The starting design is a 90-residue minibinder that rests its first and fourth helices against a DUF6883 domain-containing protein from Leptonema.

Target sequence: MNSPAKLPYGDRARIDDSKITDYLLSLSHPVGSGKARFFLALGYDTESLKASLLSLAIAGEVVHHEVSPYGEKYVVDGTIVSPRSKEAYIRTVWIIDRGEKWPRLVTAHPQEAK

Starting binder: NNKFKLSKKEHEDLPLELEEYAKYVVKDKKDLKEFFKLLEIVAKKSKNAKEALKQMIDLAKKVKKKTKSPIKKMVIEIMISILEFLLAAQ

Modelled complex:
């Protein structure tokens, strides 16, 4: 099954604010603190990280697509430009939950530059 | 008293995150197959989930020792943190 080039409905993608504040930017989160150190070092705050990730949902490239009992999972890679004007290559994971239409963010992490 | 309680959706997302991280950092095909076998036990059955989580942590630590990339090491550390969080919740 061929993957689409772009995230379906990427312009309608959603990010729960708590995914940003309580996970991706939380230094005290037991799972996410390593990611928080990365994104905070780039100068991100809640609004700027959300904006960068939503832009990536539109402009990024689907590198993997998988159907699961919970929905359709898409891995989207691309470059973001941080508030400190640093480019970072980021892998994001999105899911269209079963019975839903719009992708939501599962996670994001840094990726090695090519 | 748990200040770091995950929402239902966040908790359901952890196996999806682990799957993608493993694909990114685990290059040995036998190790990757074993990781996915253990992940399936965690995702589907709670009876053996505690032992499977312990084995996944050991495997992730083994992969970390073999890994030179700083970015991949960071992703492996995140994997271990997820696995330890899930193990503590058993």

On helix 1, binder D13 forms salt bridges with target K19 and R104, and binder E17 pairs with target K35. Helix 4 lays hydrophobic side chains against target V31, F38 and P110. All structures and binding changes here come from a computational model that judges predicted interfaces, not from measurement. Each variant is made from the best design so far, called the parent, and residues belong to the binder unless marked as the target's.

Q: Is S81->A likely to make the binder stickier toward the target?

A: No, predicted binding is about unchanged, and the parent stays. On helix 4, serine only grazes target P30 and V31. Alanine settles against that valine, but this small nonpolar contact brings no clear benefit.

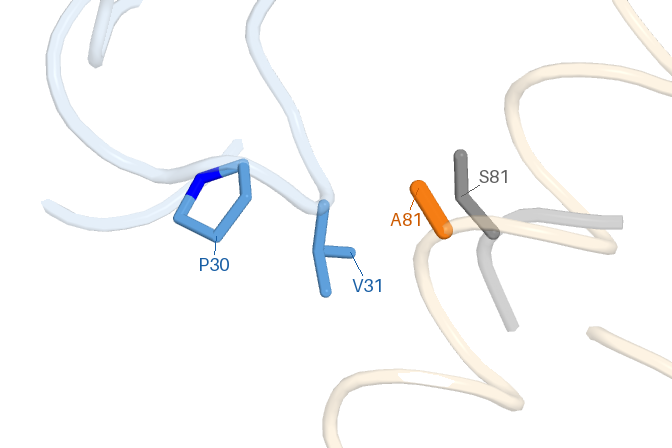
S81->A beside target P30 and V31, with the old side chain gray, the new one orange and target residues blue. These views use one predicted model apiece and draw its polar contacts as dashes; a bond that most other predictions lack is treated as absent in the text.

Q: For binding, is Y21->N a gain, a loss or neutral?

A: A predicted gain, and it becomes the parent. The helix 1 tyrosine hydrogen-bonds to target K35 and T107 and leans on target H109, whereas the smaller asparagine just brushes the histidine. The contacts do not explain why giving these up helps.

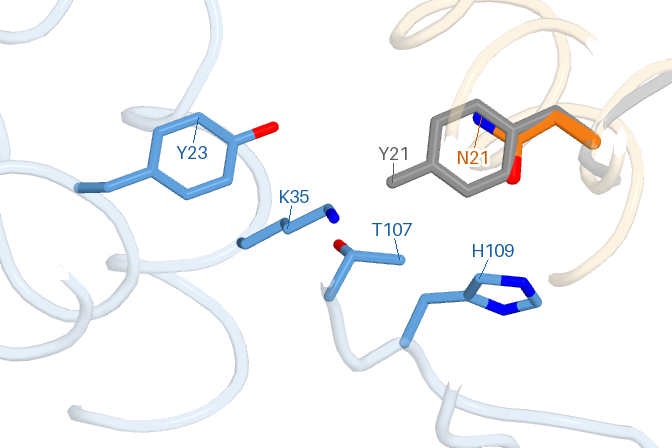
Y21->N among target Y23, K35, T107 and H109.

Q: Is P15->I/F85->L an improvement or a regression over the parent?

A: A large improvement in predicted binding, and both mutations carry forward. On helix 4, leucine keeps phenylalanine's contacts with target P30 and V31. P15 has no lasting target contact, and isoleucine hardly reaches target Y70. Elsewhere, K23 gains a hydrogen bond to target H64, and Y24 comes off target H109. Proline lacks a backbone hydrogen-bond donor, so replacing it may steady helix 1, though neither mutation is tested alone.

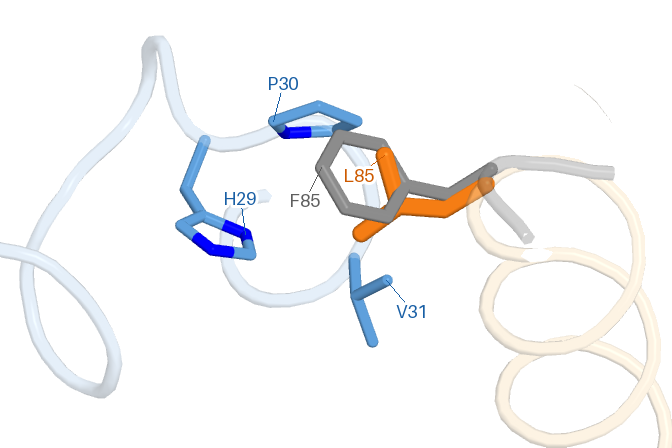
F85->L next to target H29, P30 and V31.

Q: Should E17->T/E20->D make the binder stickier?

A: No, it is predicted to be far less sticky, and the parent stays. On helix 1, E17 bridges to target K35 and hydrogen-bonds to target Y23 and T107, while E20 pairs with target K73 and lies against target V75 and V93. The variant cannot be placed reliably on the target. Its shorter side chains may fall short of these partners, and threonine also gives up a charge.

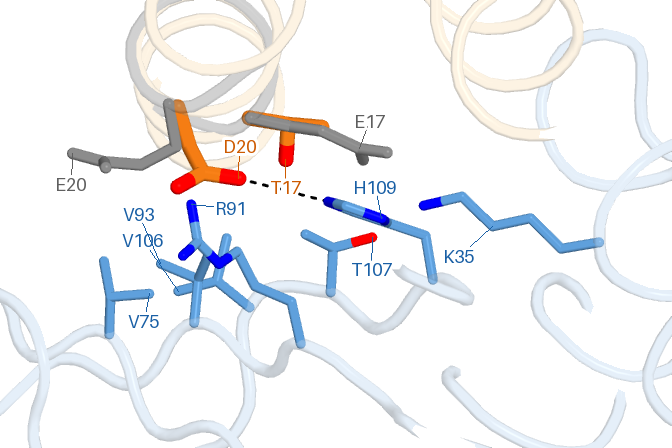
E17->T/E20->D with target K35, V75, R91, V93 and T107.

Q: Does F4->L/E19->K count as a gain, a loss or neutral?

A: A loss in modelled binding, so it is set aside. On helix 1, lysine trades glutamate's salt bridge to target K73 for one to target E66, which previously faced a like charge. Meanwhile, leucine loses the contact that loop residue F4 makes with target P30. That loss may outweigh any benefit of the charge swap.

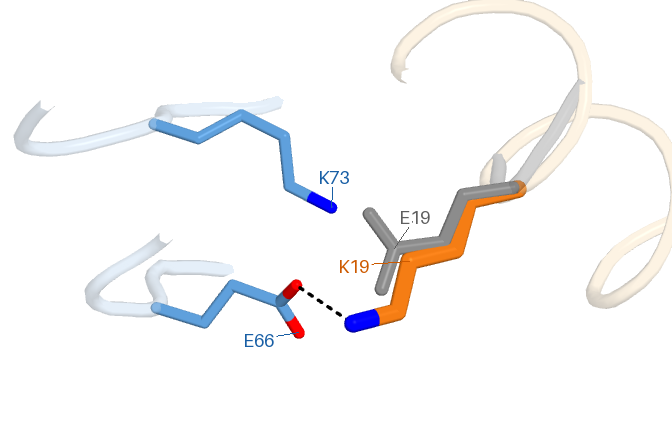
E19->K near target E66 and K73.

Q: Does V75->S improve on the parent or fall behind it?

A: Neither; it is predicted to perform on par, and valine stays. Both side chains only skim target H109 from helix 4, which may be why a polar replacement matters little.

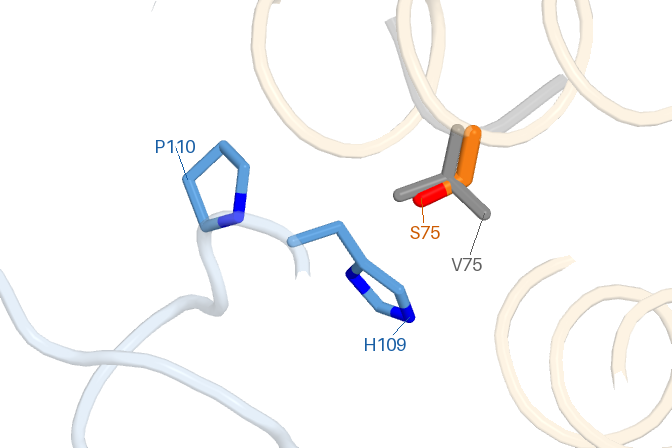
Binder V75->S beside target H109 and P110.

Q: Is K9->R/M74->F likely to tighten the binder's hold?

A: Yes, a tighter hold is predicted, and this becomes the parent. On helix 1, arginine keeps lysine's salt bridge to target D97 and adds one to target D16, although the positive target R104 remains close. On helix 4, methionine touches target P110, while phenylalanine also covers target G34, K35 and F38. Both arginine's broad charged tip and the flat ring plausibly help.

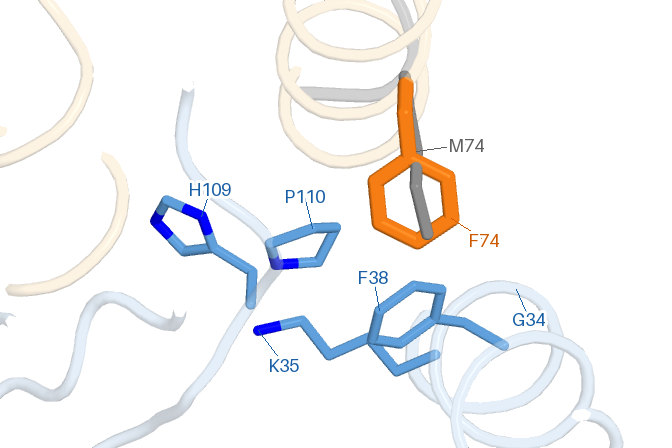
M74->F among target G34, K35, F38, H109 and P110.

Q: Gain, loss or neutral: which describes D13->R/F74->L?

A: A large predicted loss, and neither mutation is kept. In the parent, D13 pairs with target K19 and R104, and F74 covers the patch around target F38. The variant has no dependable bound arrangement. Arginine would bring a positive charge to positive neighbours, and leucine would offer less surface than the ring.

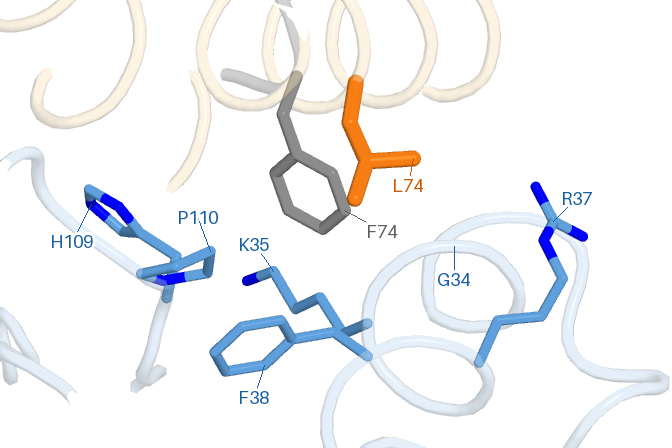
F74->L with target G34, K35, R37, F38 and P110.

Q: In terms of binding, is F74->W/S81->M an improvement or a regression?

A: Neither; computed binding is on par, so the parent stays. Tryptophan retains target K35 and P110 but exchanges target G34 and F38 for target H109. Methionine touches target V31, as serine does in this parent. Another large aromatic thus seems acceptable at position 74, at least in this pairing.

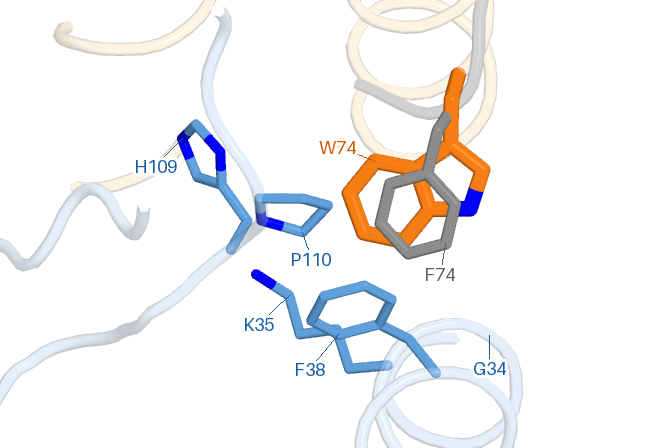
F74->W among target G34, K35, F38, H109 and P110.

Q: Is the binder likely to be stickier with E20->I/K72->H?

A: No, little change is expected, and the parent stays. Isoleucine gives up the salt bridge E20 now makes with target R91 but still rests on target V75 and V93. Histidine, like lysine, touches target E112 from helix 4. L16 gains contact with target K73 and V93, while E12 leaves target Y70. Nonpolar contact may make up for the missing charge pair.

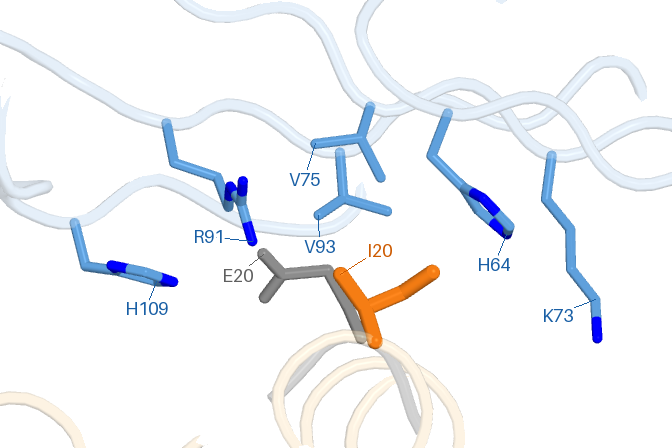
E20->I near target K73, V75, R91 and V93.

Q: Should F4->Y/E17->Q be labelled a gain, a loss or neutral?

A: A large loss in predicted binding, so it is dropped. Glutamine preserves the hydrogen bonds to target Y23 and T107, but being neutral, it turns the salt bridge with target K35 into a hydrogen bond. Tyrosine loses F4's contact with target P30. Elsewhere, I15 meets target Y70, Y24 hydrogen-bonds to target E112, and binder V75 leaves target H109. The charge at position 17 may matter, though the loop mutation could share the blame.

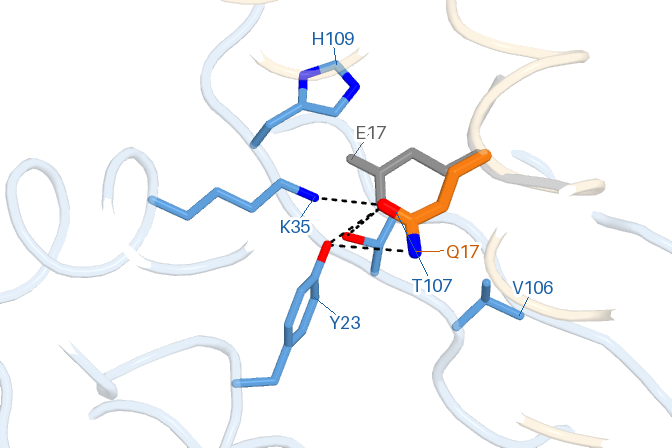
E17->Q with target Y23, K35 and T107.

Q: Does L16->F/I78->L mark an improvement or a regression?

A: A large computed regression, and the parent stays. On helix 1, phenylalanine keeps leucine's contacts with target Y70 and V106 and adds target K73 and I95. On helix 4, L78 keeps target K35 and adds target H109. Y24 gains a hydrogen bond to target E112, but F74 loses target K35 and binder V75 loses target H109. The new shapes may displace their neighbours, so added contacts need not mean a better fit.

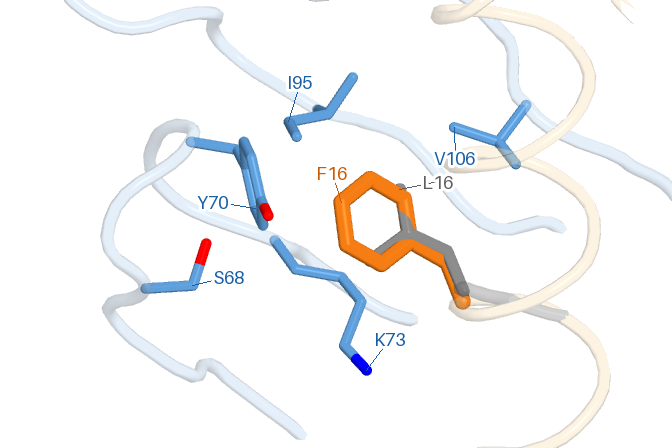
L16->F among target Y70, K73, I95 and V106.

Q: Is F74->L alone likely to make the binder stickier?

A: No, it is predicted to be less sticky, and phenylalanine stays. Leucine still reaches target G34 and P110 but not target K35 or F38, suggesting that the ring's breadth matters. The drop is smaller than for D13->R/F74->L, which implies that D13->R does harm of its own there.

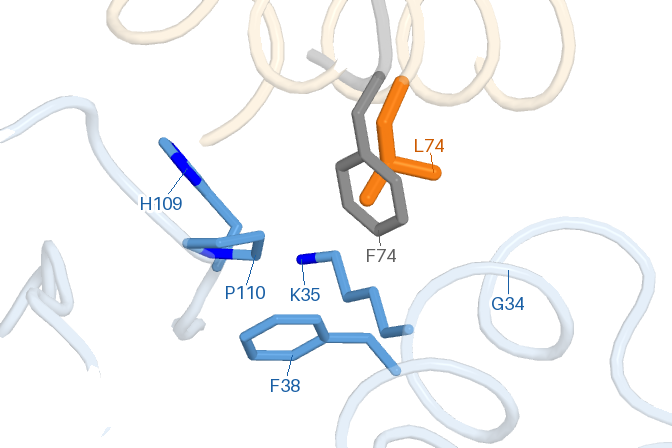
F74->L beside target G34, K35, F38 and P110.

Q: Is R9->H/F74->N a gain, a loss or neutral?

A: A large predicted loss, leaving the parent in place. Histidine, shorter and mostly uncharged, loses arginine's salt bridges to target D16 and D97. The small, polar asparagine keeps none of the ring's contacts. F4 also slips off target P30, and binder V75 off target H109. Weakening the contacts of both helices at once may explain the size of the drop.

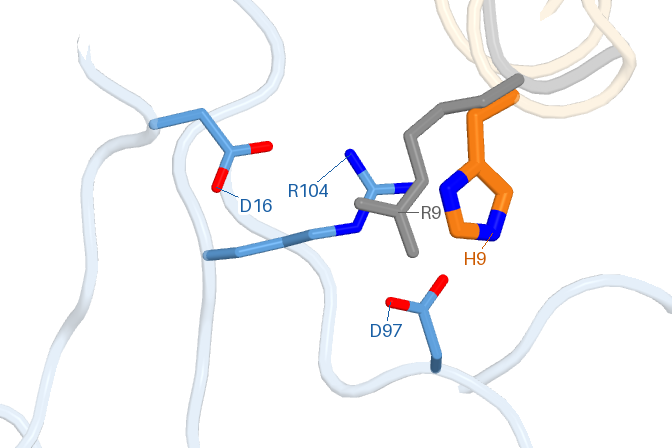
R9->H near target D16, D97 and R104.

Q: Against the parent, is E17->V/Y24->A an improvement or a regression?

A: A large regression in modelled binding, and it is discarded. No trustworthy placement emerges, so the new contacts are unknown. Valine cannot supply E17's polar links to target Y23, K35 and T107, nor can alanine replace the helix 1 tyrosine's hydrogen bond to target Q111. Either loss could contribute.

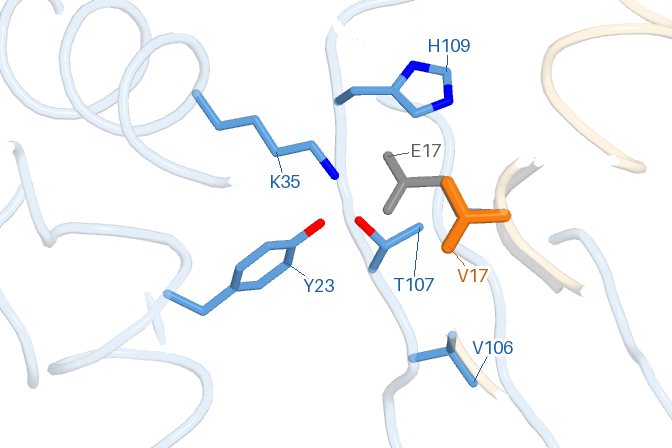
E17->V with target Y23, K35, T107 and H109.

Q: Would E12->M/I82->L make the binder stickier?

A: No, weaker binding is expected, so the parent stays. Position 12 on helix 1 still touches target Y70, and position 82 on helix 4 still touches target V31. F4 loses target P30, but otherwise the contacts offer little explanation.

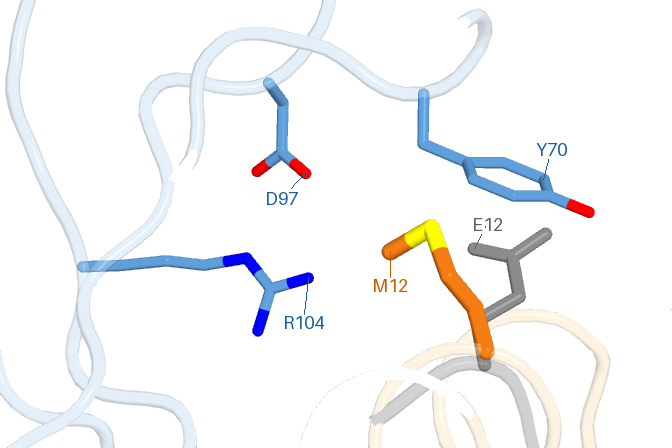
E12->M near target Y70, D97 and R104.

Q: Does E17->I/L85->D rate as a gain, a loss or neutral?

A: A large predicted loss, and neither mutation carries forward. How this variant would sit is uncertain. Isoleucine cannot form glutamate's bonds with target Y23, K35 and T107, and aspartate would put a charge where leucine meets the nonpolar target P30 and V31. Both look like chemical mismatches, though their effects are not separated.

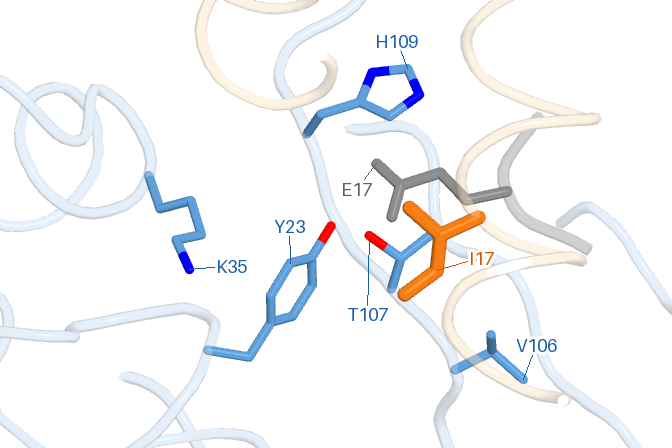
E17->I among target Y23, K35, V106 and T107.

The best design overall carries K9->R/P15->I/Y21->N/M74->F/F85->L. Its interface is modelled with confidence, and it is predicted to bind far better than the starting design.

Final binder: NNKFKLSKREHEDLILELEENAKYVVKDKKDLKEFFKLLEIVAKKSKNAKEALKQMIDLAKKVKKKTKSPIKKFVIEIMISILELLLAAQ

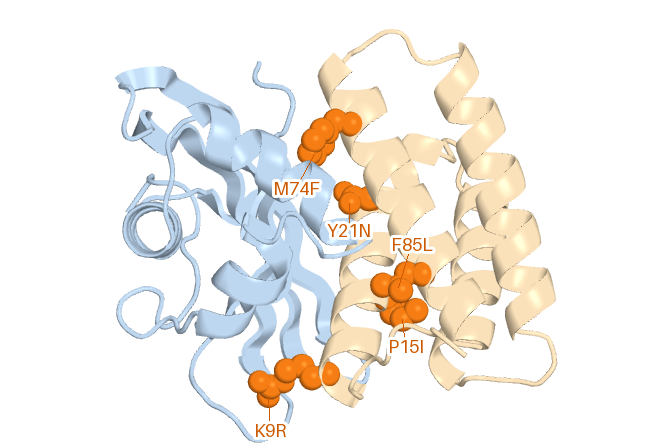
The final complex, with the target pale blue, the binder pale orange and side chains that differ from the start as orange spheres.

Along helix 1, the predictions favor charges that complement the target: arginine at 9 for target D16 and D97, aspartate at 13 for target K19 and R104, and glutamate at 17 for target Y23, K35 and T107. Every variant that replaces E17 fares far worse, although each carries a second mutation. Asparagine is preferred to tyrosine at 21, where it hydrogen-bonds to target H109 in the final model. Isoleucine in place of proline at 15 is favored together with leucine at 85.

Along helix 4, the predictions favor a broad aromatic at 74 for the patch around target K35, F38 and P110, with aliphatic side chains at 78 against target K35 and at 82 and 85 around target V31. Binder positions 20, 72, 75 and 81 appear more tolerant. The changes to avoid are reversing the charge at 13, removing it at 17 and shrinking the ring at 74. Paired mutations also advise caution about replacing F4, putting a charge at 85, or reshaping L16 and I78 merely to add contacts.